Variants of a minibinder against shikimate kinase

The starting design is a helical minibinder of 93 residues, modelled against shikimate kinase from Propionibacteriales with all four of its helices touching the enzyme.

Target: MHVVLLVGPQAVGKMSVGRRLCARTGYRLHHNHAAIEALLETFRWDEPAFGRLKDEIRRRVVEEAVAADLPGLVLTFVWAFDVPGDAEVARAMLAPAVDAGVRVDVVELWADEATRLTREGTAERLEAKASKRDQEFARQDLVQSGRRHRLSTDAEHPLPLDLPHLRLDTSALTADQAAALICERLGLVTSGATPPPRAGARSERPGVDQSE

Starting binder: SEEAKRDIKNFINRVRKIIDDYLEGKISYKQFKEKLEDALDDLVQAIGGKYGNFIDAMEALFEGVYKSKEDAEKLKKKFEEVAEQRLEKVENQ

Helix 1 forms salt bridges with target D141 and R147, and helix 2 runs past target Q10, R116 and H149. Helix 3 lies against target H33, I36 and K54, while helix 4 rests on target W45. All structures and binding effects here are computed, and none has been measured.

Each variant is compared with the parent sequence, the best design so far, which stays the same unless changes are said to carry forward. Changed residues always belong to the binder, and the residues they contact belong to the target.

1. Q: Binder L40 rests against target Q10. What does L40M do? A: It is predicted to be harmless, but brings no gain. Methionine keeps the Q10 contact, suggesting that either nonpolar side chain serves.

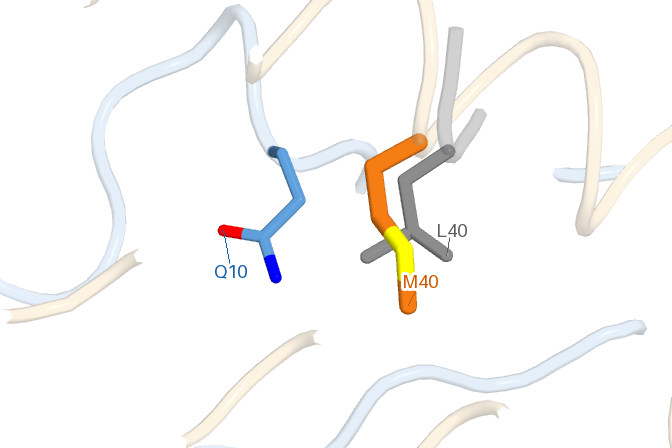
L40M beside target Q10, with the old side chain in gray, the new one in orange and the target in blue. In every panel, a dashed line is a polar contact in that particular model; a bond that most other predictions lack is treated as absent in the text.

2. Q: A60, in helix 3, sits against target H33 and I36. How does A60I fare? A: It ranks far worse. No reliable bound arrangement emerges, probably because the branched isoleucine needs more room than this spot offers.

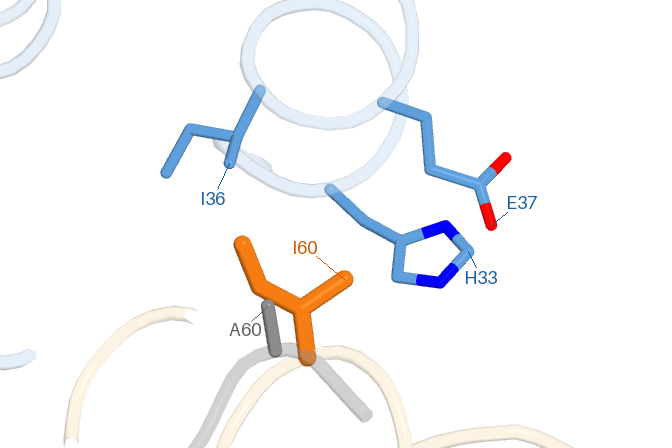
A60I with target H33, I36 and E37.

3. Q: Q45 touches target R148 and L151 and shares a backbone hydrogen bond with H149, while Q85 meets R44 and W45. What follows from Q45D/Q85E? A: The variant comes out behind in the prediction. D45 forms a salt bridge with R116 and E85 with R44, but they give up R148 and W45, and E85 sits near the acidic D46. These costs may outweigh the new bridges.

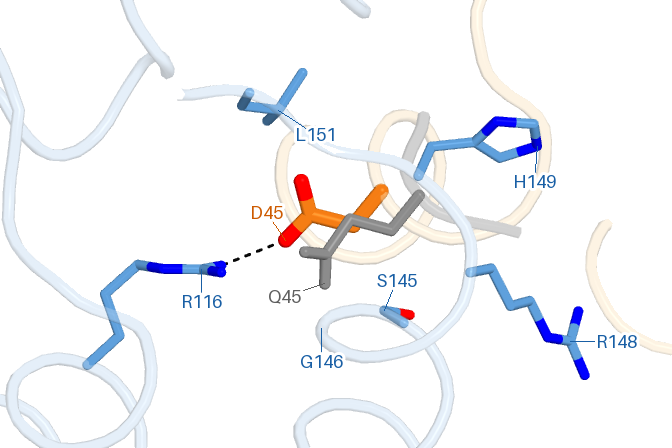
Q45D with target R116, R148, H149 and L151.

4. Q: V44 contacts target V78 and L151, and E63 contacts M15 and H33. How does V44I/E63G compare? A: It ranks better, and both changes carry forward. I44 lies against V78, while G63 only grazes H33 and E212. A fuller nonpolar side chain at 44 or less bulk at 63 could be responsible.

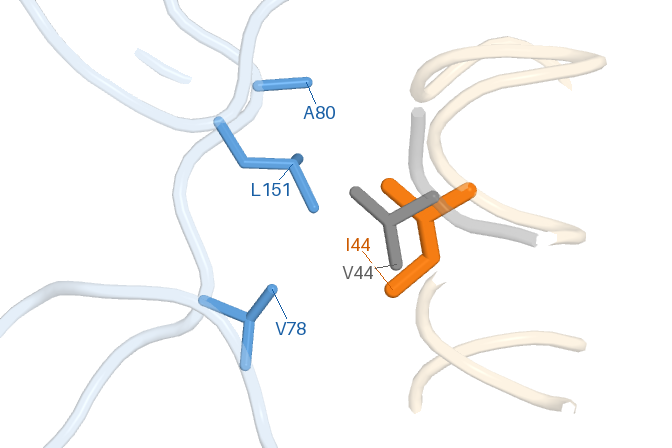
V44I with target V78, A80 and L151.

5. Q: Q45 lies along target R148, H149 and L151, and N53 touches F50 and hydrogen-bonds to K54. What about Q45H/N53I? A: The pair is predicted to be very harmful, leaving no dependable placement for the binder. A poorly fitting histidine ring or isoleucine's inability to make the K54 bond might be at fault.

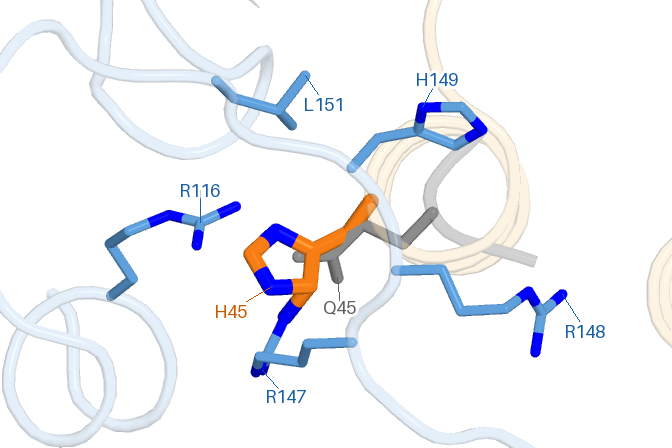
Q45H with target R148, H149 and L151.

6. Q: Q45 has those same partners, and neighbouring A46 touches target L142. Where does Q45D/A46K rank? A: It ranks worse. D45 pairs with R116 and R148, but K46 brings positive charge beside R148. The binder shifts and its D7 loses a salt bridge to target R147, so repulsion may be unsettling this arginine-rich region.

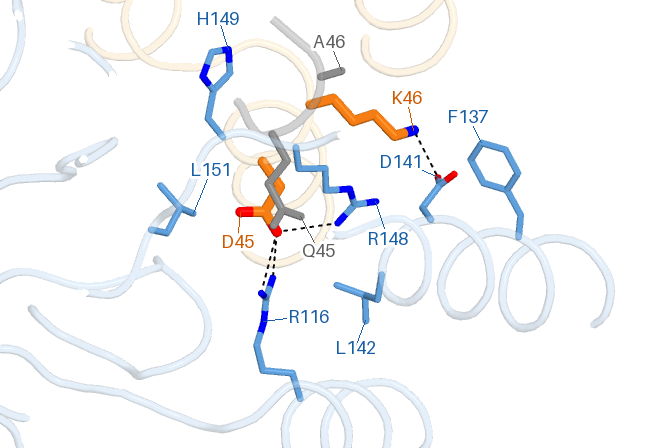
Q45D/A46K with target R116, L142, R148 and H149.

7. Q: G49, in a loop, just brushes target V83 and D86. What does G49H do? A: It comes out behind in the prediction. Histidine reaches F77 and hydrogen-bonds to D86, so its contacts do not explain the result. The loop may need glycine's backbone freedom.

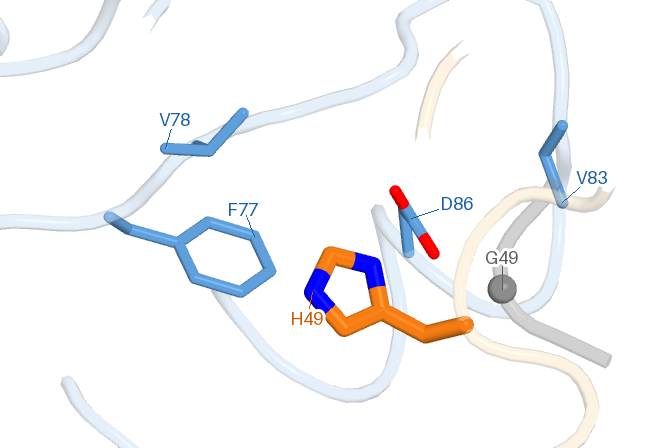
G49H with target F77, V83 and D86.

8. Q: In helix 4, V82 contacts target W45, and K89 now only skims W45 and D46. How does V82L/K89V fare? A: The pair is predicted to be helpful and joins the parent sequence. The binder shifts, L82 reaches target L40 while keeping its backbone hydrogen bond to W45, and V89 settles against W45 and D46. Better nonpolar cover around the tryptophan is a plausible reason, though neither change is tested alone.

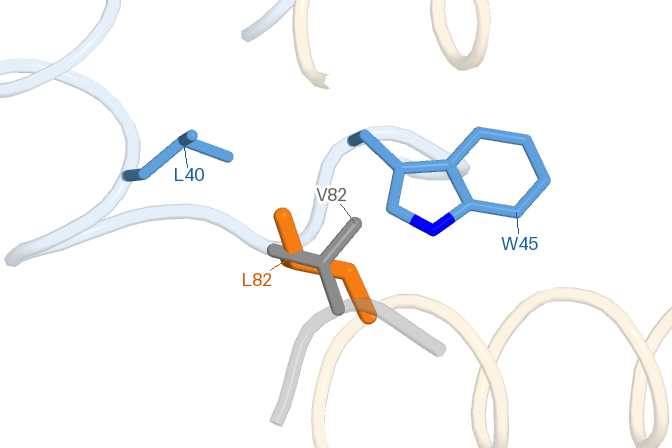
V82L with target L40 and W45.

9. Q: G48 scarcely reaches target V83 and H149, and A60 meets H33 and I36. What comes of G48A/A60V? A: This variant ranks worse. A48 contacts H149 and V60 adds target E37, but the binder moves and loses some of its helix 4 packing. Crowding at 60 would agree with A60I, although G48A may contribute.

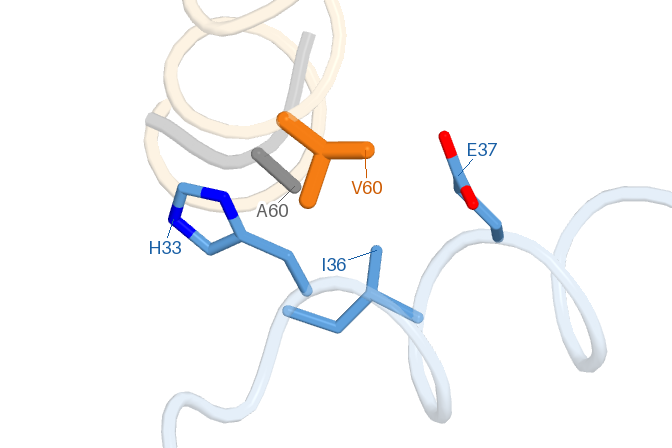
A60V with target H33, I36 and E37.

10. Q: I47 lightly touches target H149, and loop residue G64 has no steady partner. What about I47R/G64Y? A: Together they are predicted to be harmful. R47 gains nothing, while Y64 hydrogen-bonds to target E37 and lies along P206 to V208. The binder shifts and trades salt bridges elsewhere, perhaps to accommodate the ring.

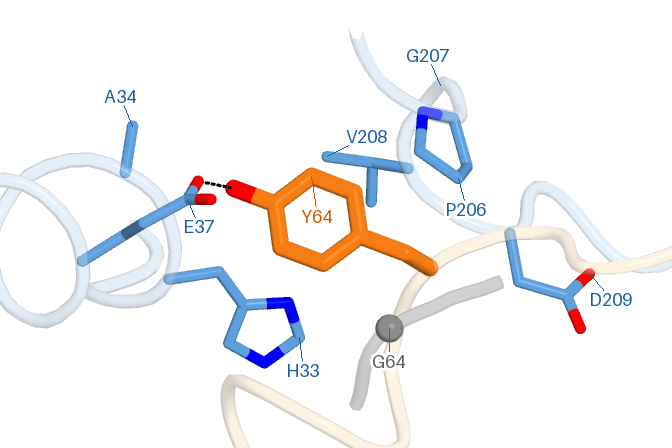
G64Y with target E37, P206, G207 and V208.

11. Q: D41 contacts target P9, Q10 and L151 and hydrogen-bonds to the backbone of Q10 and A11, while R86 leans on W45. How does D41L/R86W compare? A: It ranks about level with the parent sequence. L41 stays against P9 and Q10 without the hydrogen bonds, and both W86 and binder Y51 touch W45. Gains and losses may cancel.

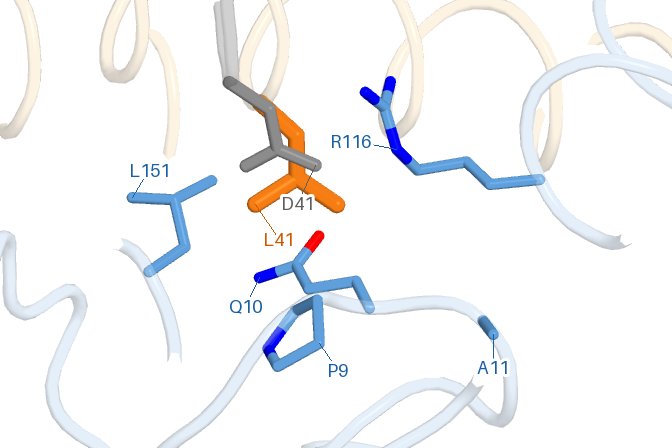
D41L with target P9, Q10 and A11.

12. Q: G49 grazes target V83 and D86, and G63 grazes H33. What does G49I/G63R do? A: It comes out far behind in the prediction. I49 meets D86 and R63 meets M15 and H33, but salt bridges to target R116, R119 and E120 vanish elsewhere. Bulk at either glycine position could be the cause, in keeping with variants 4 and 7.

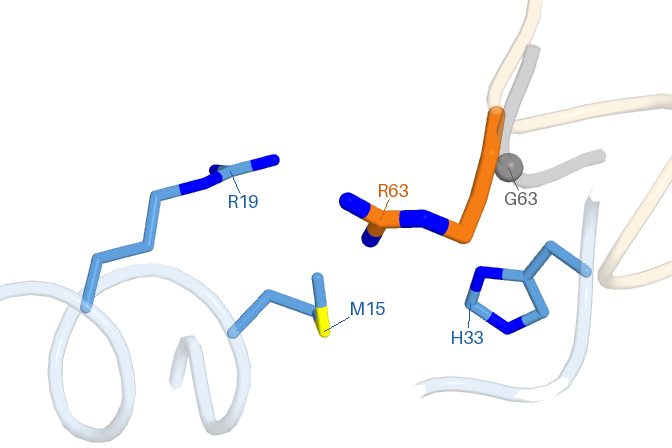
G63R with target M15, R19 and H33.

13. Q: Q45 now hydrogen-bonds to target R116 and H149 and touches L151, while V65 lacks a regular contact. Where does Q45D/V65K rank? A: It ranks far worse. D45 is left with only faint contacts, K65 reaches E212, and the displaced binder loses the hydrogen bond from its L82 to W45. Aspartate may be too short to stand in for glutamine, though K65 could share the blame.

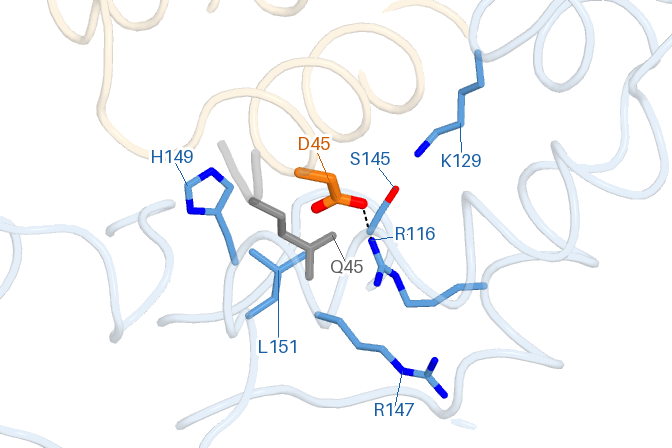
Q45D with target R116, K129, H149 and L151.

14. Q: R86, in helix 4, lies against target W45. What follows from R86A? A: The change comes out ahead in the prediction and carries forward. Alanine still touches W45, and the binder repositions, gaining hydrogen bonds to target E124 and R148 while losing salt bridges to R119 and E120. A small side chain may let the helix seat more comfortably, which would fit the lack of gain from the variant carrying bulky W86.

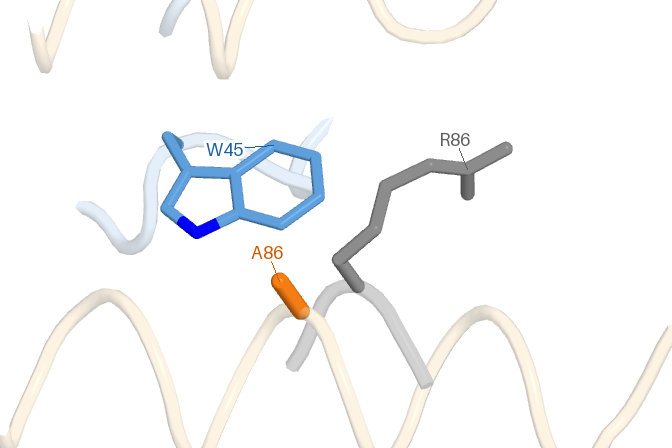
R86A with target W45.

15. Q: R6, in helix 1, forms a salt bridge with target D141 but sits near the like-charged R147. How does R6K fare? A: It is predicted to be harmless, with no advantage. Lysine makes no lasting contact, so losing the attraction may be offset by losing the repulsion.

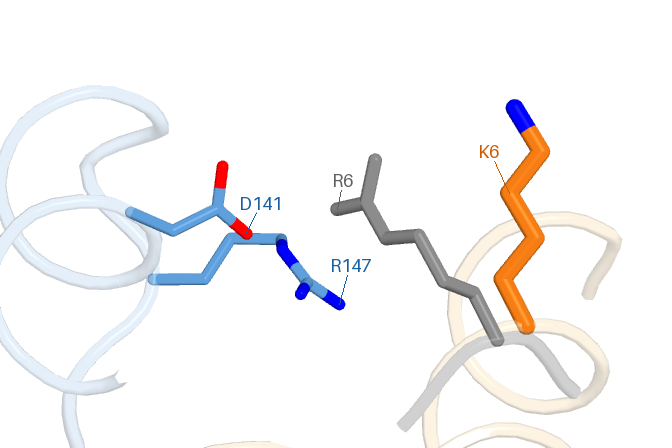
R6K with target D141 and R147.

16. Q: Binder E37 touches target Q10, and F54 rests on W45. What about E37R/F54D? A: The pair is predicted to be very harmful, and no trustworthy complex emerges. Replacing an aromatic ring with a charge beside W45 is a likely cause, but the charge reversal at 37 cannot be excluded.

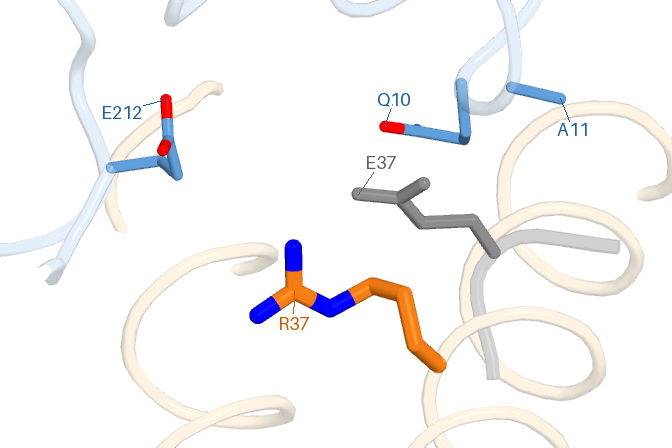
E37R, laid onto the earlier design's pose, with target Q10, A11 and E212.

17. Q: Q45 now hydrogen-bonds to target R148 and H149 and touches L151, and F54 meets W45. How does Q45D/F54L compare? A: It ranks worse. L54 keeps the W45 contact, but the binder shifts and D45 hardly reaches its former partners. The weakened hold at 45 may matter, as may the missing ring at 54.

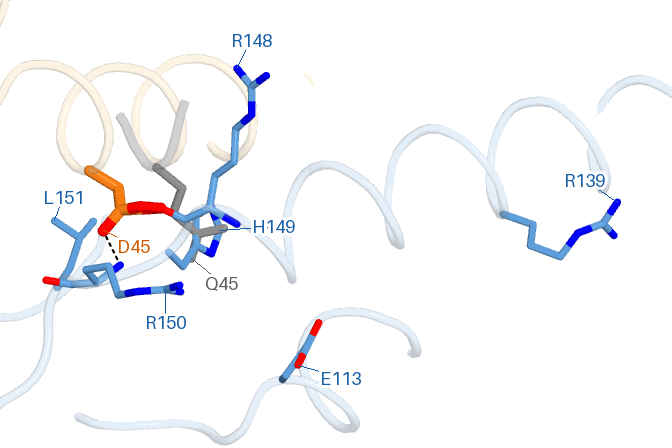
Q45D with target R148, H149 and L151.

18. Q: Q45 has the same contacts, and K78 only brushes target L40. What does Q45R/K78R do? A: It comes out even in the prediction. In a shifted complex, R45 contacts R147 and L151 and makes backbone hydrogen bonds with R148 and H149, while R78 stays peripheral. That hold may compensate for placing positive charge near target R116 and R147.

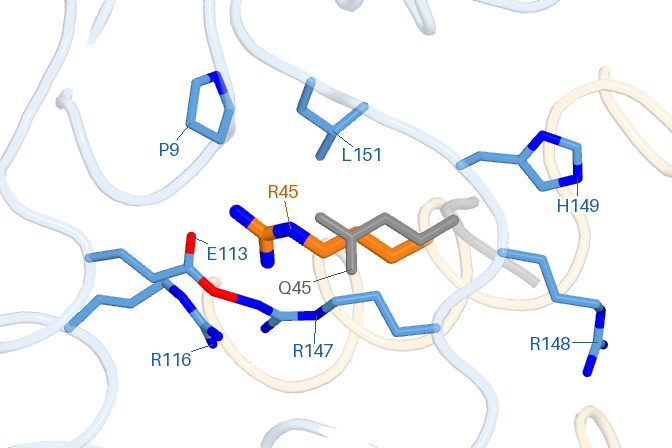
Q45R with target R116, R147, R148, H149 and L151.

The best design overall is variant 14, which carries V44I/E63G/V82L/R86A/K89V. It ranks far better than the start, and its interface is predicted with confidence.

Final binder: SEEAKRDIKNFINRVRKIIDDYLEGKISYKQFKEKLEDALDDLIQAIGGKYGNFIDAMEALFGGVYKSKEDAEKLKKKFEELAEQALEVVENQ

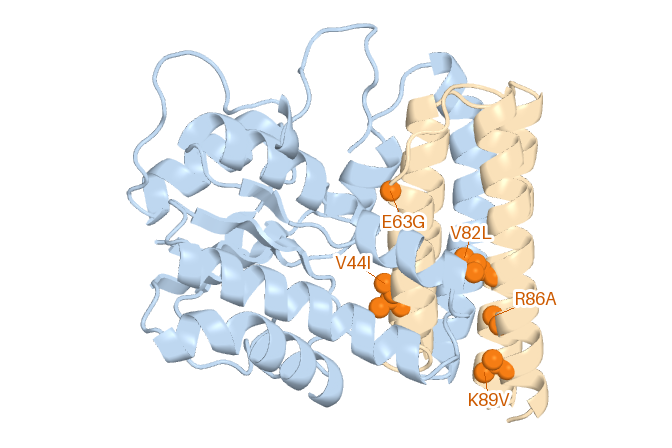
The final complex, with the target in pale blue, the binder in pale orange and the side chains that differ from the start as orange spheres.

The predictions favor a binder that surrounds target W45 with nonpolar side chains: F54, L82, V89 and a small A86. On helix 2 they favor a nonpolar residue at 44 and a long side chain at 45, lying against target L151 with its backbone bonded to H149. Glutamine serves there and arginine appears tolerated, whereas every variant with aspartate ranks worse, although always alongside another change. Binder D41 holds the backbone of target Q10 and A11, but leucine is tolerated there in combination with R86W. Binder E3, D7, D42, D56 and E88 supply acidic partners for target R147, R139, K54 and R44.

The predictions also favor leaving small residues small: alanine at binder position 60, glycine at 49 and, less certainly, glycine at 63. They argue against bulk at those sites and, on the evidence of paired changes, against a charge at 54 or lysine at 46. An added contact is a poor guide on its own, since it can come at the expense of the fit elsewhere.